# Nanobody designs against SixA

The target is the phosphohistidine phosphatase SixA: MKLYLVHHGEARSKEEDPDRNLTEKGLEDVRRVVAYASRHMEIRPAQIIHSGKTRAKQTADVWAENLKPSRGIIAMEYLNPMDNPAVWAERVSDAGDDLMLVGHLPHIKRMTSLLLCGNPDNAIVNFQNGGIVCLSREENGNWAVCWFILPSMVS

The starting nanobody, numbered sequentially along its chain: QVQLQESGGGLVQAGGSLRLSCAASGSISKIYSEGWYRQAPGKQRELVAAIGRKGRKYYANSVKGRFTISRDNAANTVYLQMNSLKPEDTAVYYCNVYGASRDEENVDYWGQGTQVTVSS

Modelled complex:
């Protein structure tokens, strides 16, 4: 089972934009990462799930336009920045289908650490806005990093 | 349509025990996780315990050693045994199923909630 963890693209500050829409750079970064990843990797999540915050939804929309997941896009609870990472860590541990989650820091970083080493507070993977990390659940139930693609890595 | 029915809540003295039940009905094609959440007044709803499809269990630190989650697959029912109850355990307890229906993938189902009140 493959799990794709996406950090939303760069967003405007709340003072500039109460809805915190993606910046032009943030949207461009997401588009470049999507294009590169789709060209070089097999990415077939059954569904894309996001927090419901505008910046996460806008990021998910760019991925969905390219990937066209068979079950579409949905907003779900417990993907906000300060949510308990154990909720989604438990949910994905027995999921059968590949999934993409579009979320926020520190949540997705803590979730990644919880899956990889059992401790959400150990820093293992650093995210960038608009970046993606691919994790796999192995047959023994352990998680591993497959690859990651960050906007700074692609042109 | 999936429905979750909680039972077993009530008023109990500190140090006492309660057993919550959550019976699921309707068309659930896959269950990935089942859990109990609680919401005290003025607080966010928090995960208390979860059980995965293969029986893996999770407990919040505040309840570890006191609460036990279990599942009866034949009865399609999940239980929460709550021992050594404290006033801090006072909350509405919600059953949750994360899974799939025939028509939708990655769906949350929630019960109506059952009140647990622990008096000192």
């Amino acid at each position: 089972m493959k799990l794709y963890l996406v950090h939303h693209g760069e967003a405007r500050s709340k003072e500039e934009d109460p809805d915190r829409n993606l910046t032009e750079k943030g949207l461009e970064d997401v588009r470049r990462v999507v294009a590169y990843a789709s060209r070089h990797m097999e990415i077939r999540p059954a569904q894309i799930i996001h927090s419901g915050k505008t910046r996460a939804k806008q990021t998910a929309d760019v991925w969905a336009e390219n990937l066209k997941p068979s079950r579409g896009i949905i907003a779900m609870e417990y993907l906000n920045p300060m949510d308990n990472p154990a909720v989604w860590a438990e949910r994905v541990s027995d999921a059968g289908d590949d999934l993409m989650l579009v979320g926020h820091l520190p949540h997705i970083k803590r979730m990644t650490s919880l899956l990889l080493c059992g401790n959400p507070d150990n820093a293992i993977v650093n995210f960038q806005n608009g970046g993606i990390v691919c994790l796999s659940r192995e047959e023994n139930g352990n998680w591993a990093v497959c690859w990651f693609i960050l906007p700074s890595m692609v042109s | 349509q999936v429905q979750l029915q909680e039972s077993g809540g009530g008023l109990v003295q500190a140090g006492g025990s309660l057993r919550l039940s959550c019976a699921a009905s309707g068309s659930i094609s896959k269950i990935y996780s089942e859990g109990w959440y609680r919401q005290a007044p003025g607080k966010q709803r928090e995960l208390v315990a979860a059980i995965g499809r293969k029986g893996r269990k999770y407990y919040a630190n505040s309840v570890k050693g006191r609460f036990t989650i279990s599942r009866d697959n034949a009865a399609n029912t999940v239980y929460l045994q709550m021992n050594s109850l404290k006033p801090e355990d006072t909350a509405v307890y919600y059953c949750n199923v994360y899974g799939a229906s025939r028509d939708e993938e990655n769906v949350d189902y929630w019960g109506q909630g059952t009140q647990v009140t622990v008096s000192s």

All structures and outcomes here are computed predictions, not laboratory measurements.

Candidate 1. K54S replaces a CDR2 lysine that only grazes target D94. The predicted outcome is a gain in binding. S54 hydrogen-bonds to D94 through both backbone and side chain, suggesting that a short hydroxyl meets this carboxylate better than a long, flexible lysine. This becomes the template, the best design so far.

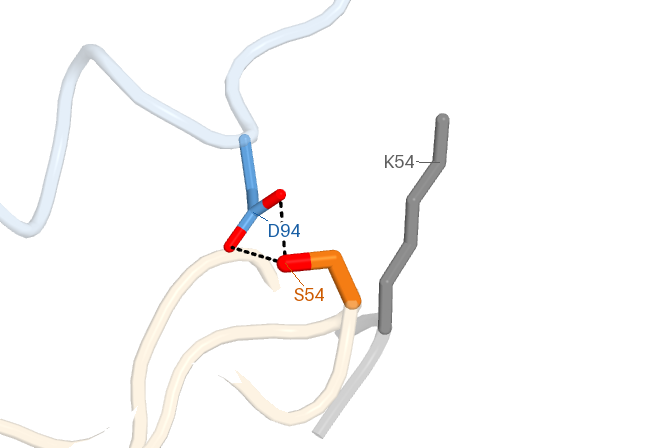
K54S beside target D94, with the old side chain gray, the new one orange and target residues blue. The close-ups each come from a single predicted structure, whose polar contacts are dashed; the discussion ignores those that don't recur across predictions.

Candidate 2. Y98R replaces a CDR3 tyrosine resting against target M76, W88 and R91. With this swap, engagement will likely be severely impaired. No reliable pose emerges, perhaps because arginine gives up the ring's packing and brings a positive charge next to target R91. The template stays.

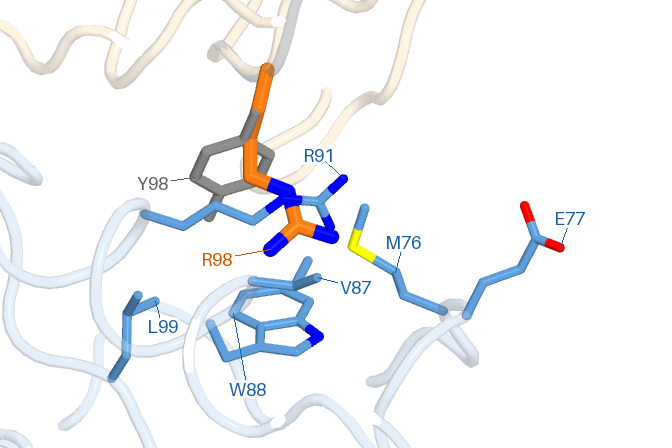
Y98R overlaid on the earlier pose, near target M76, W88 and R91.

Candidate 3. N106V changes a CDR3 asparagine that hydrogen-bonds to target Q47 and contacts I49. The computed verdict is an equivalent binder. V106 lies against target R71, which loses its packing with binder E105 but gains a salt bridge and backbone hydrogen bond with binder E104. These changes seem to cancel, and the swap is not kept.

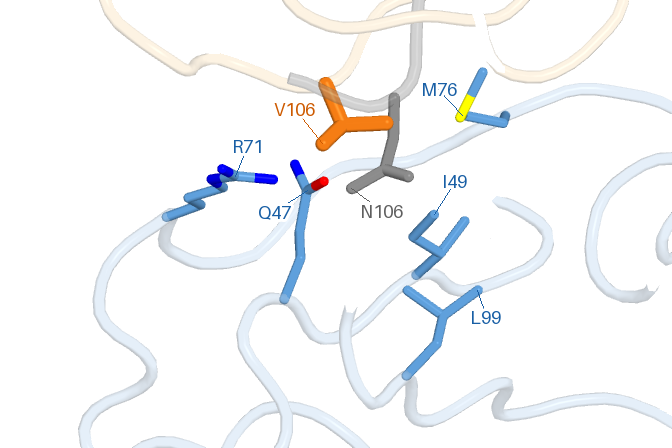
N106V with target Q47, I49, R71, M76 and L99.

Candidate 4. N106G removes that same side chain from beside target Q47 and I49. The predicted binding verdict is strongly unfavorable. G106 makes no lasting contact. Since valine is tolerated, the position probably needs some bulk, or a stiffer backbone than glycine provides. The template stays.

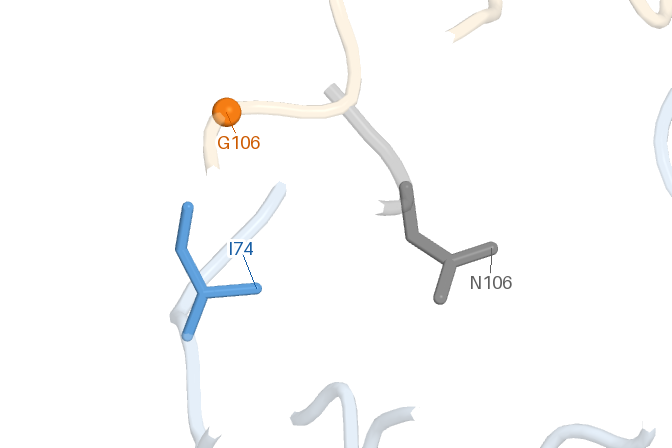
N106G near target I74, with the old binder overlaid on the new pose.

Candidate 5. R53M+Y58Q+V107E changes CDR2 residues that touch target D94 (R53) and A86 and E90 (Y58), plus a CDR3 valine that brushes M76. The variant is predicted to bind far worse and is dropped. It has no dependable pose. Losing the Y58 ring may matter, but the three effects cannot be separated.

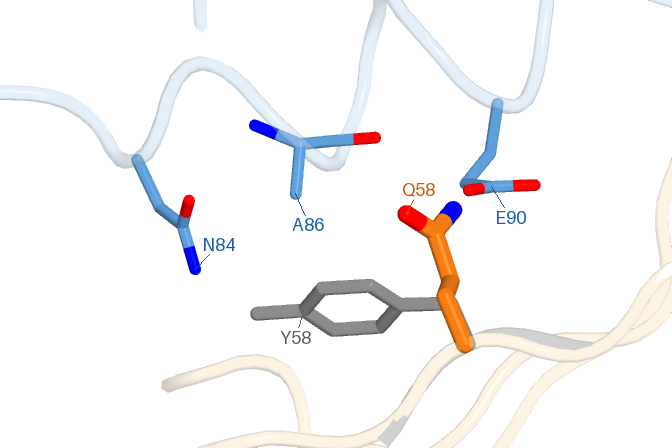
Y58Q overlaid on the earlier pose, with target N84, A86 and E90.

Candidate 6. E105S replaces a CDR3 glutamate that leans on target R71 but sits near the negatively charged D97. The modelled outcome is a gain in binding. S105 only skims target Q47 and R71, while binder E104 now packs and makes a backbone hydrogen bond with R71, and binder N96 hydrogen-bonds to R91. Relief of charge repulsion plausibly helps. This is the new template.

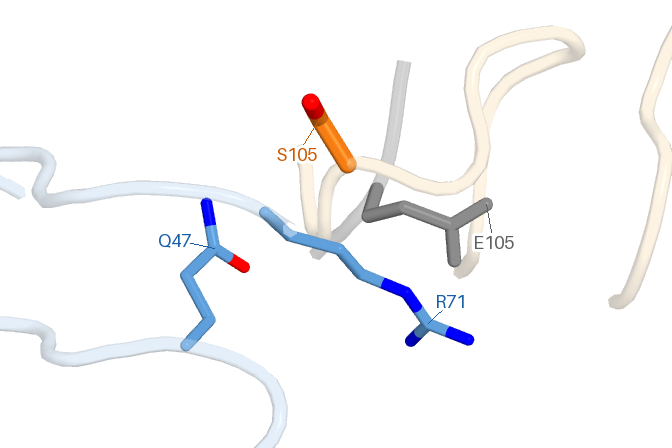
E105S with target Q47 and R71.

Candidate 7. R53S+E104Y changes an arginine lying against target D94 and a glutamate salt-bridged to target R71. Engagement will likely be preserved. S53 keeps the backbone hydrogen bond to D94, and Y104 rests on R71 without the salt bridge or backbone bond. Binder R45 loses a hydrogen bond to target Y78. Neither original side chain looks essential, but the template stays.

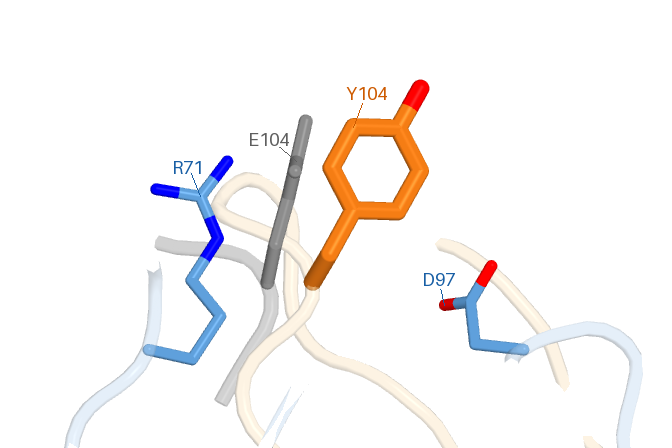
E104Y with target R71 and D97.

Candidate 8. G52R puts a long side chain on a CDR2 glycine that scarcely reaches target D94. The computed verdict is a badly impaired binder, and the swap is not kept. No convincing pose forms, so there are no contacts to explain why arginine fares poorly in this template.

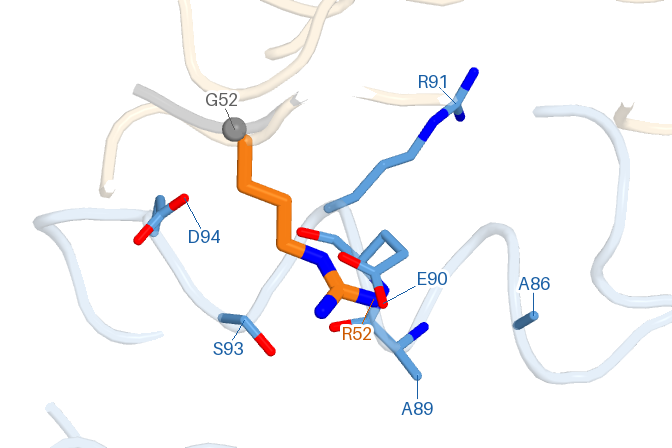
G52R overlaid on the earlier pose, near target E90, S93 and D94.

Candidate 9. D108Q neutralizes a CDR3 aspartate that salt-bridges target R91, contacts M76 and lies near the like-charged E77. The predicted verdict is strongly unfavorable. The binder shifts to another pose, with Q108 making no stable contact. The salt bridge appears to be worth more than any repulsion from E77. The template stays.

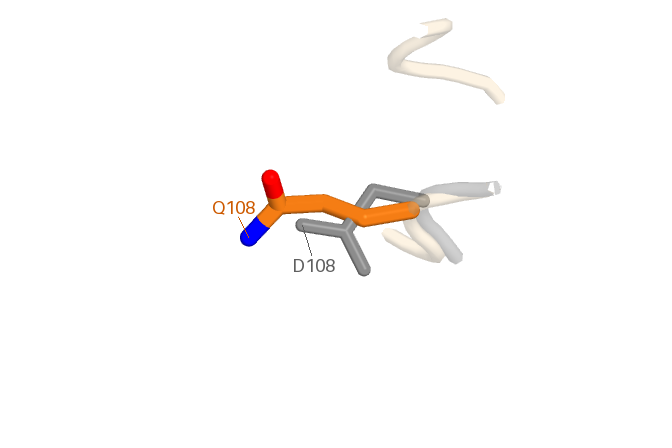
D108Q with the old binder overlaid on the new pose and no target residue close enough to draw.

Candidate 10. Y58D replaces the ring that covers target A86 and E90. The variant is expected to bind far worse and is set aside. D58 salt-bridges target R91, but in a different pose. Aspartate probably suits the original site poorly, offering little packing surface and a negative charge beside E90.

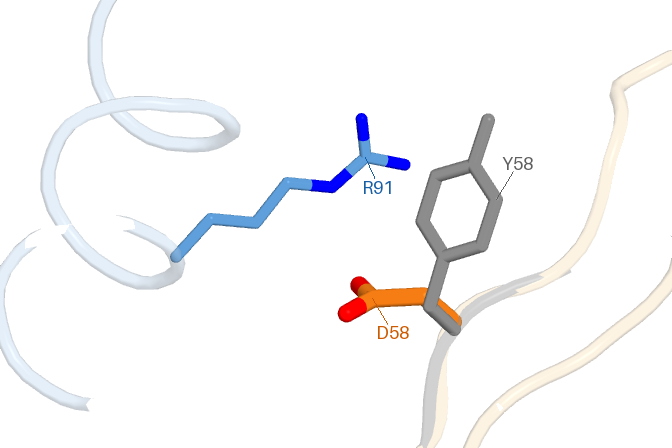
Y58D and target R91, with the old binder overlaid on the new pose.

Candidate 11. Y98F+N106V alters the ring against target M76, W88 and R91 and the asparagine hydrogen-bonded to Q47. The predicted outcome is a gain in binding. F98 keeps the ring's contacts, while V106 makes a backbone bond to Q47 and nestles against target I49 and L99. This greasier fit seems to outweigh the loss of binder S33's packing on R91 and S54's backbone bond to D94. N106V alone was neutral on an earlier template, so credit remains unassigned. Both swaps enter the template.

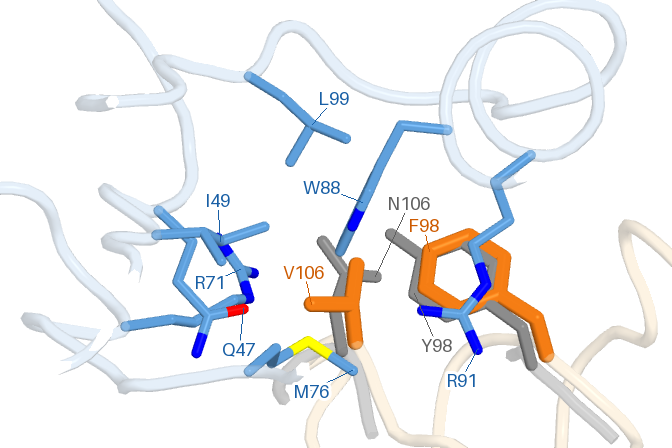
Y98F+N106V with target Q47, I49, M76, W88, R91 and L99.

Candidate 12. K30R+G52R+R53S changes a CDR1 lysine with no lasting contact, the glycine near target D94 and the arginine bonded to D94. Engagement will likely be preserved. R52 now salt-bridges target E90 and lies along S93 and D94, S53 hydrogen-bonds to D94, and R30 stays unengaged. Binder R56 loses its bonds to E90 and S93, so one arginine may simply be standing in for another. The template stays.

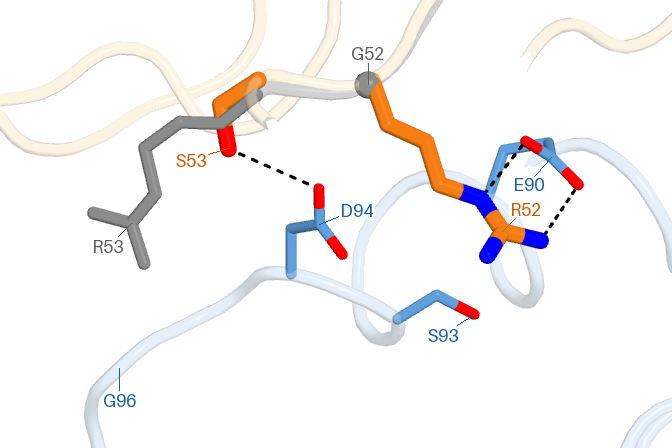
G52R+R53S with target E90, S93, D94 and G96.

Candidate 13. S33V+G52R+E104G changes a CDR1 serine grazing target E90 and R91, the glycine near D94, and a glutamate that pairs with R71 but lies close to D97. The computed verdict is an improved binder. V33 packs against E90 and R91, R52 salt-bridges E90, and G104 gives up both its salt bridge and its repulsion. Binder S54 regains its backbone bond to D94 as R53 loses contacts there. Any of the swaps may contribute, and the contacts do not explain why R52 fits here but not in candidate 8. All three join the template.

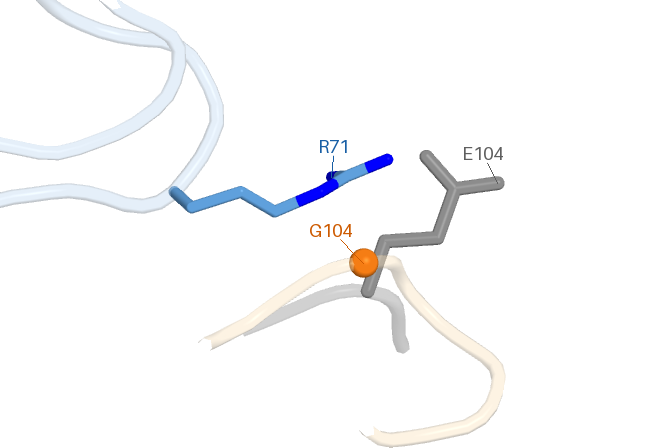
E104G beside target R71.

Candidate 14. Y32H replaces a CDR1 tyrosine lying on target D94 and A95. The predicted binding verdict is neutral. H32 retains the A95 contact, and binder V106 picks up target M76. A smaller ring seems sufficient, but the template is unchanged.

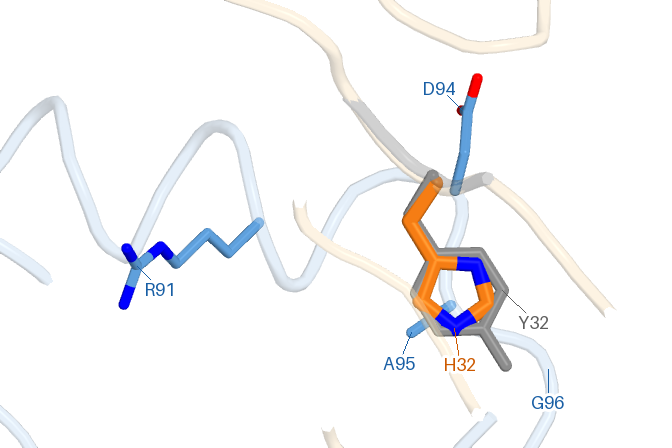
Y32H with target R91, D94, A95 and G96.

Candidate 15. Y32T+R52Y+D108E changes the ring on target D94 and A95 and the salt-bridge partners of target E90 and R91. The variant is predicted to bind far worse, with no trustworthy pose. Y52 cannot form a salt bridge, and E108 may be too long for its site, though no swap is isolated. The template stays.

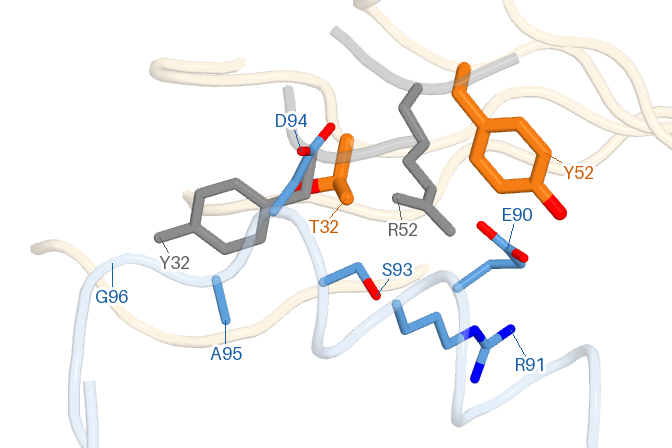
Y32T+R52Y with target E90, R91, S93, D94, A95 and G96.

Candidate 16. N96E+F98Y+D108I changes an asparagine brushing target R91, the ring on M76, W88 and R91, and the aspartate paired with R91. The modelled outcome is a large loss of binding, with no settled pose. Earlier templates tolerate Y98, and candidate 9 makes losing D108 the leading suspect, though N96E may contribute. None is kept.

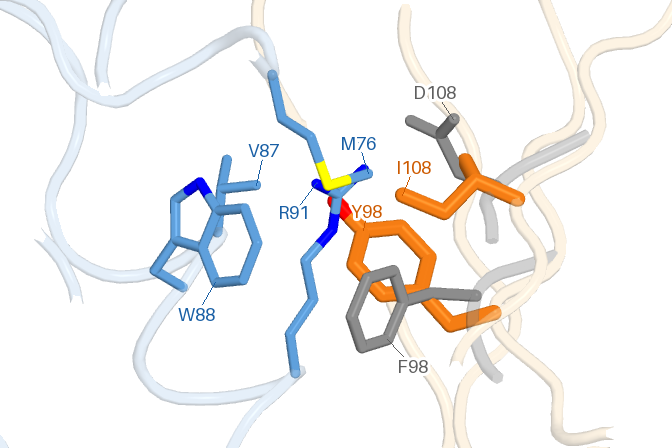
F98Y+D108I overlaid on the earlier pose, with target M76, V87, W88 and R91.

Candidate 17. Y32P+G104R+S105Y replaces the ring on target D94 and A95 and two small residues that skim target R71. Engagement will likely be severely impaired. R104 makes a backbone bond to R71 and Y105 rests against it, but P32 has no lasting contact. Binder S54 loses its bonds to D94, and V106 leaves I49. Proline may distort CDR1, or the added bulk may displace CDR3. The template stays.

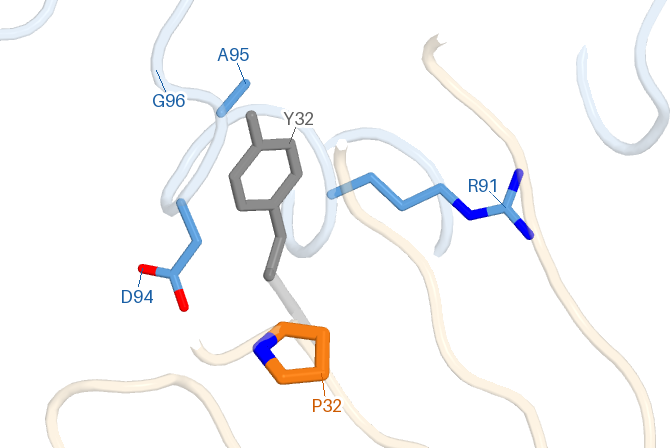
Y32P with target R91, D94, A95 and G96.

The best design is candidate 13, carrying S33V+G52R+K54S+Y98F+E104G+E105S+N106V. It has a confidently modelled interface and is predicted to bind far better than the start: QVQLQESGGGLVQAGGSLRLSCAASGSISKIYVEGWYRQAPGKQRELVAAIRRSGRKYYANSVKGRFTISRDNAANTVYLQMNSLKPEDTAVYYCNVFGASRDGSVVDYWGQGTQVTVSS

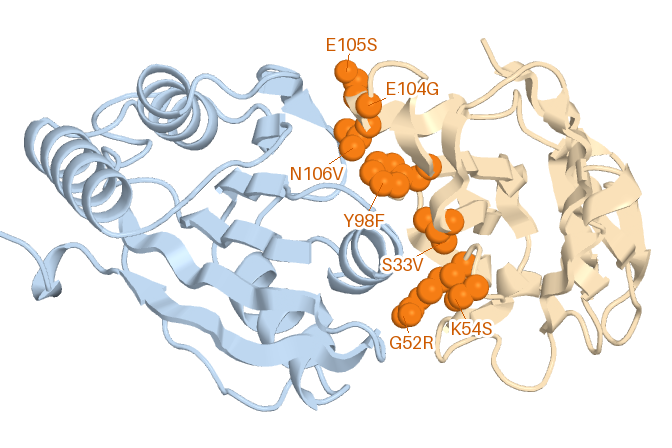
The final complex, with the target pale blue, the binder pale orange and changed side chains as orange spheres.

The predictions favor a binder centered on the target helix spanning A86 to R91. They favor aspartate at binder 108 to pair with R91, an aromatic ring at 98 against M76, W88 and R91, and tyrosine at 58 over A86 and E90. Serine at 54 suits target D94, and a ring at 32 covers A95. In combination with other swaps, valine at 33, arginine at 52 beside target E90 and valine at 106 against target I49 and L99 also do well, as do small, uncharged residues at 104 and 105 near target D97. Binder framework residues Y37, R45, L47 and W110, never varied, meet target E77, Y78 and V87.

The predictions argue against replacing binder D108, putting arginine at 98 or aspartate at 58, and stripping 106 to glycine. Arginine at 52 depends on its context and needs rechecking in each new template.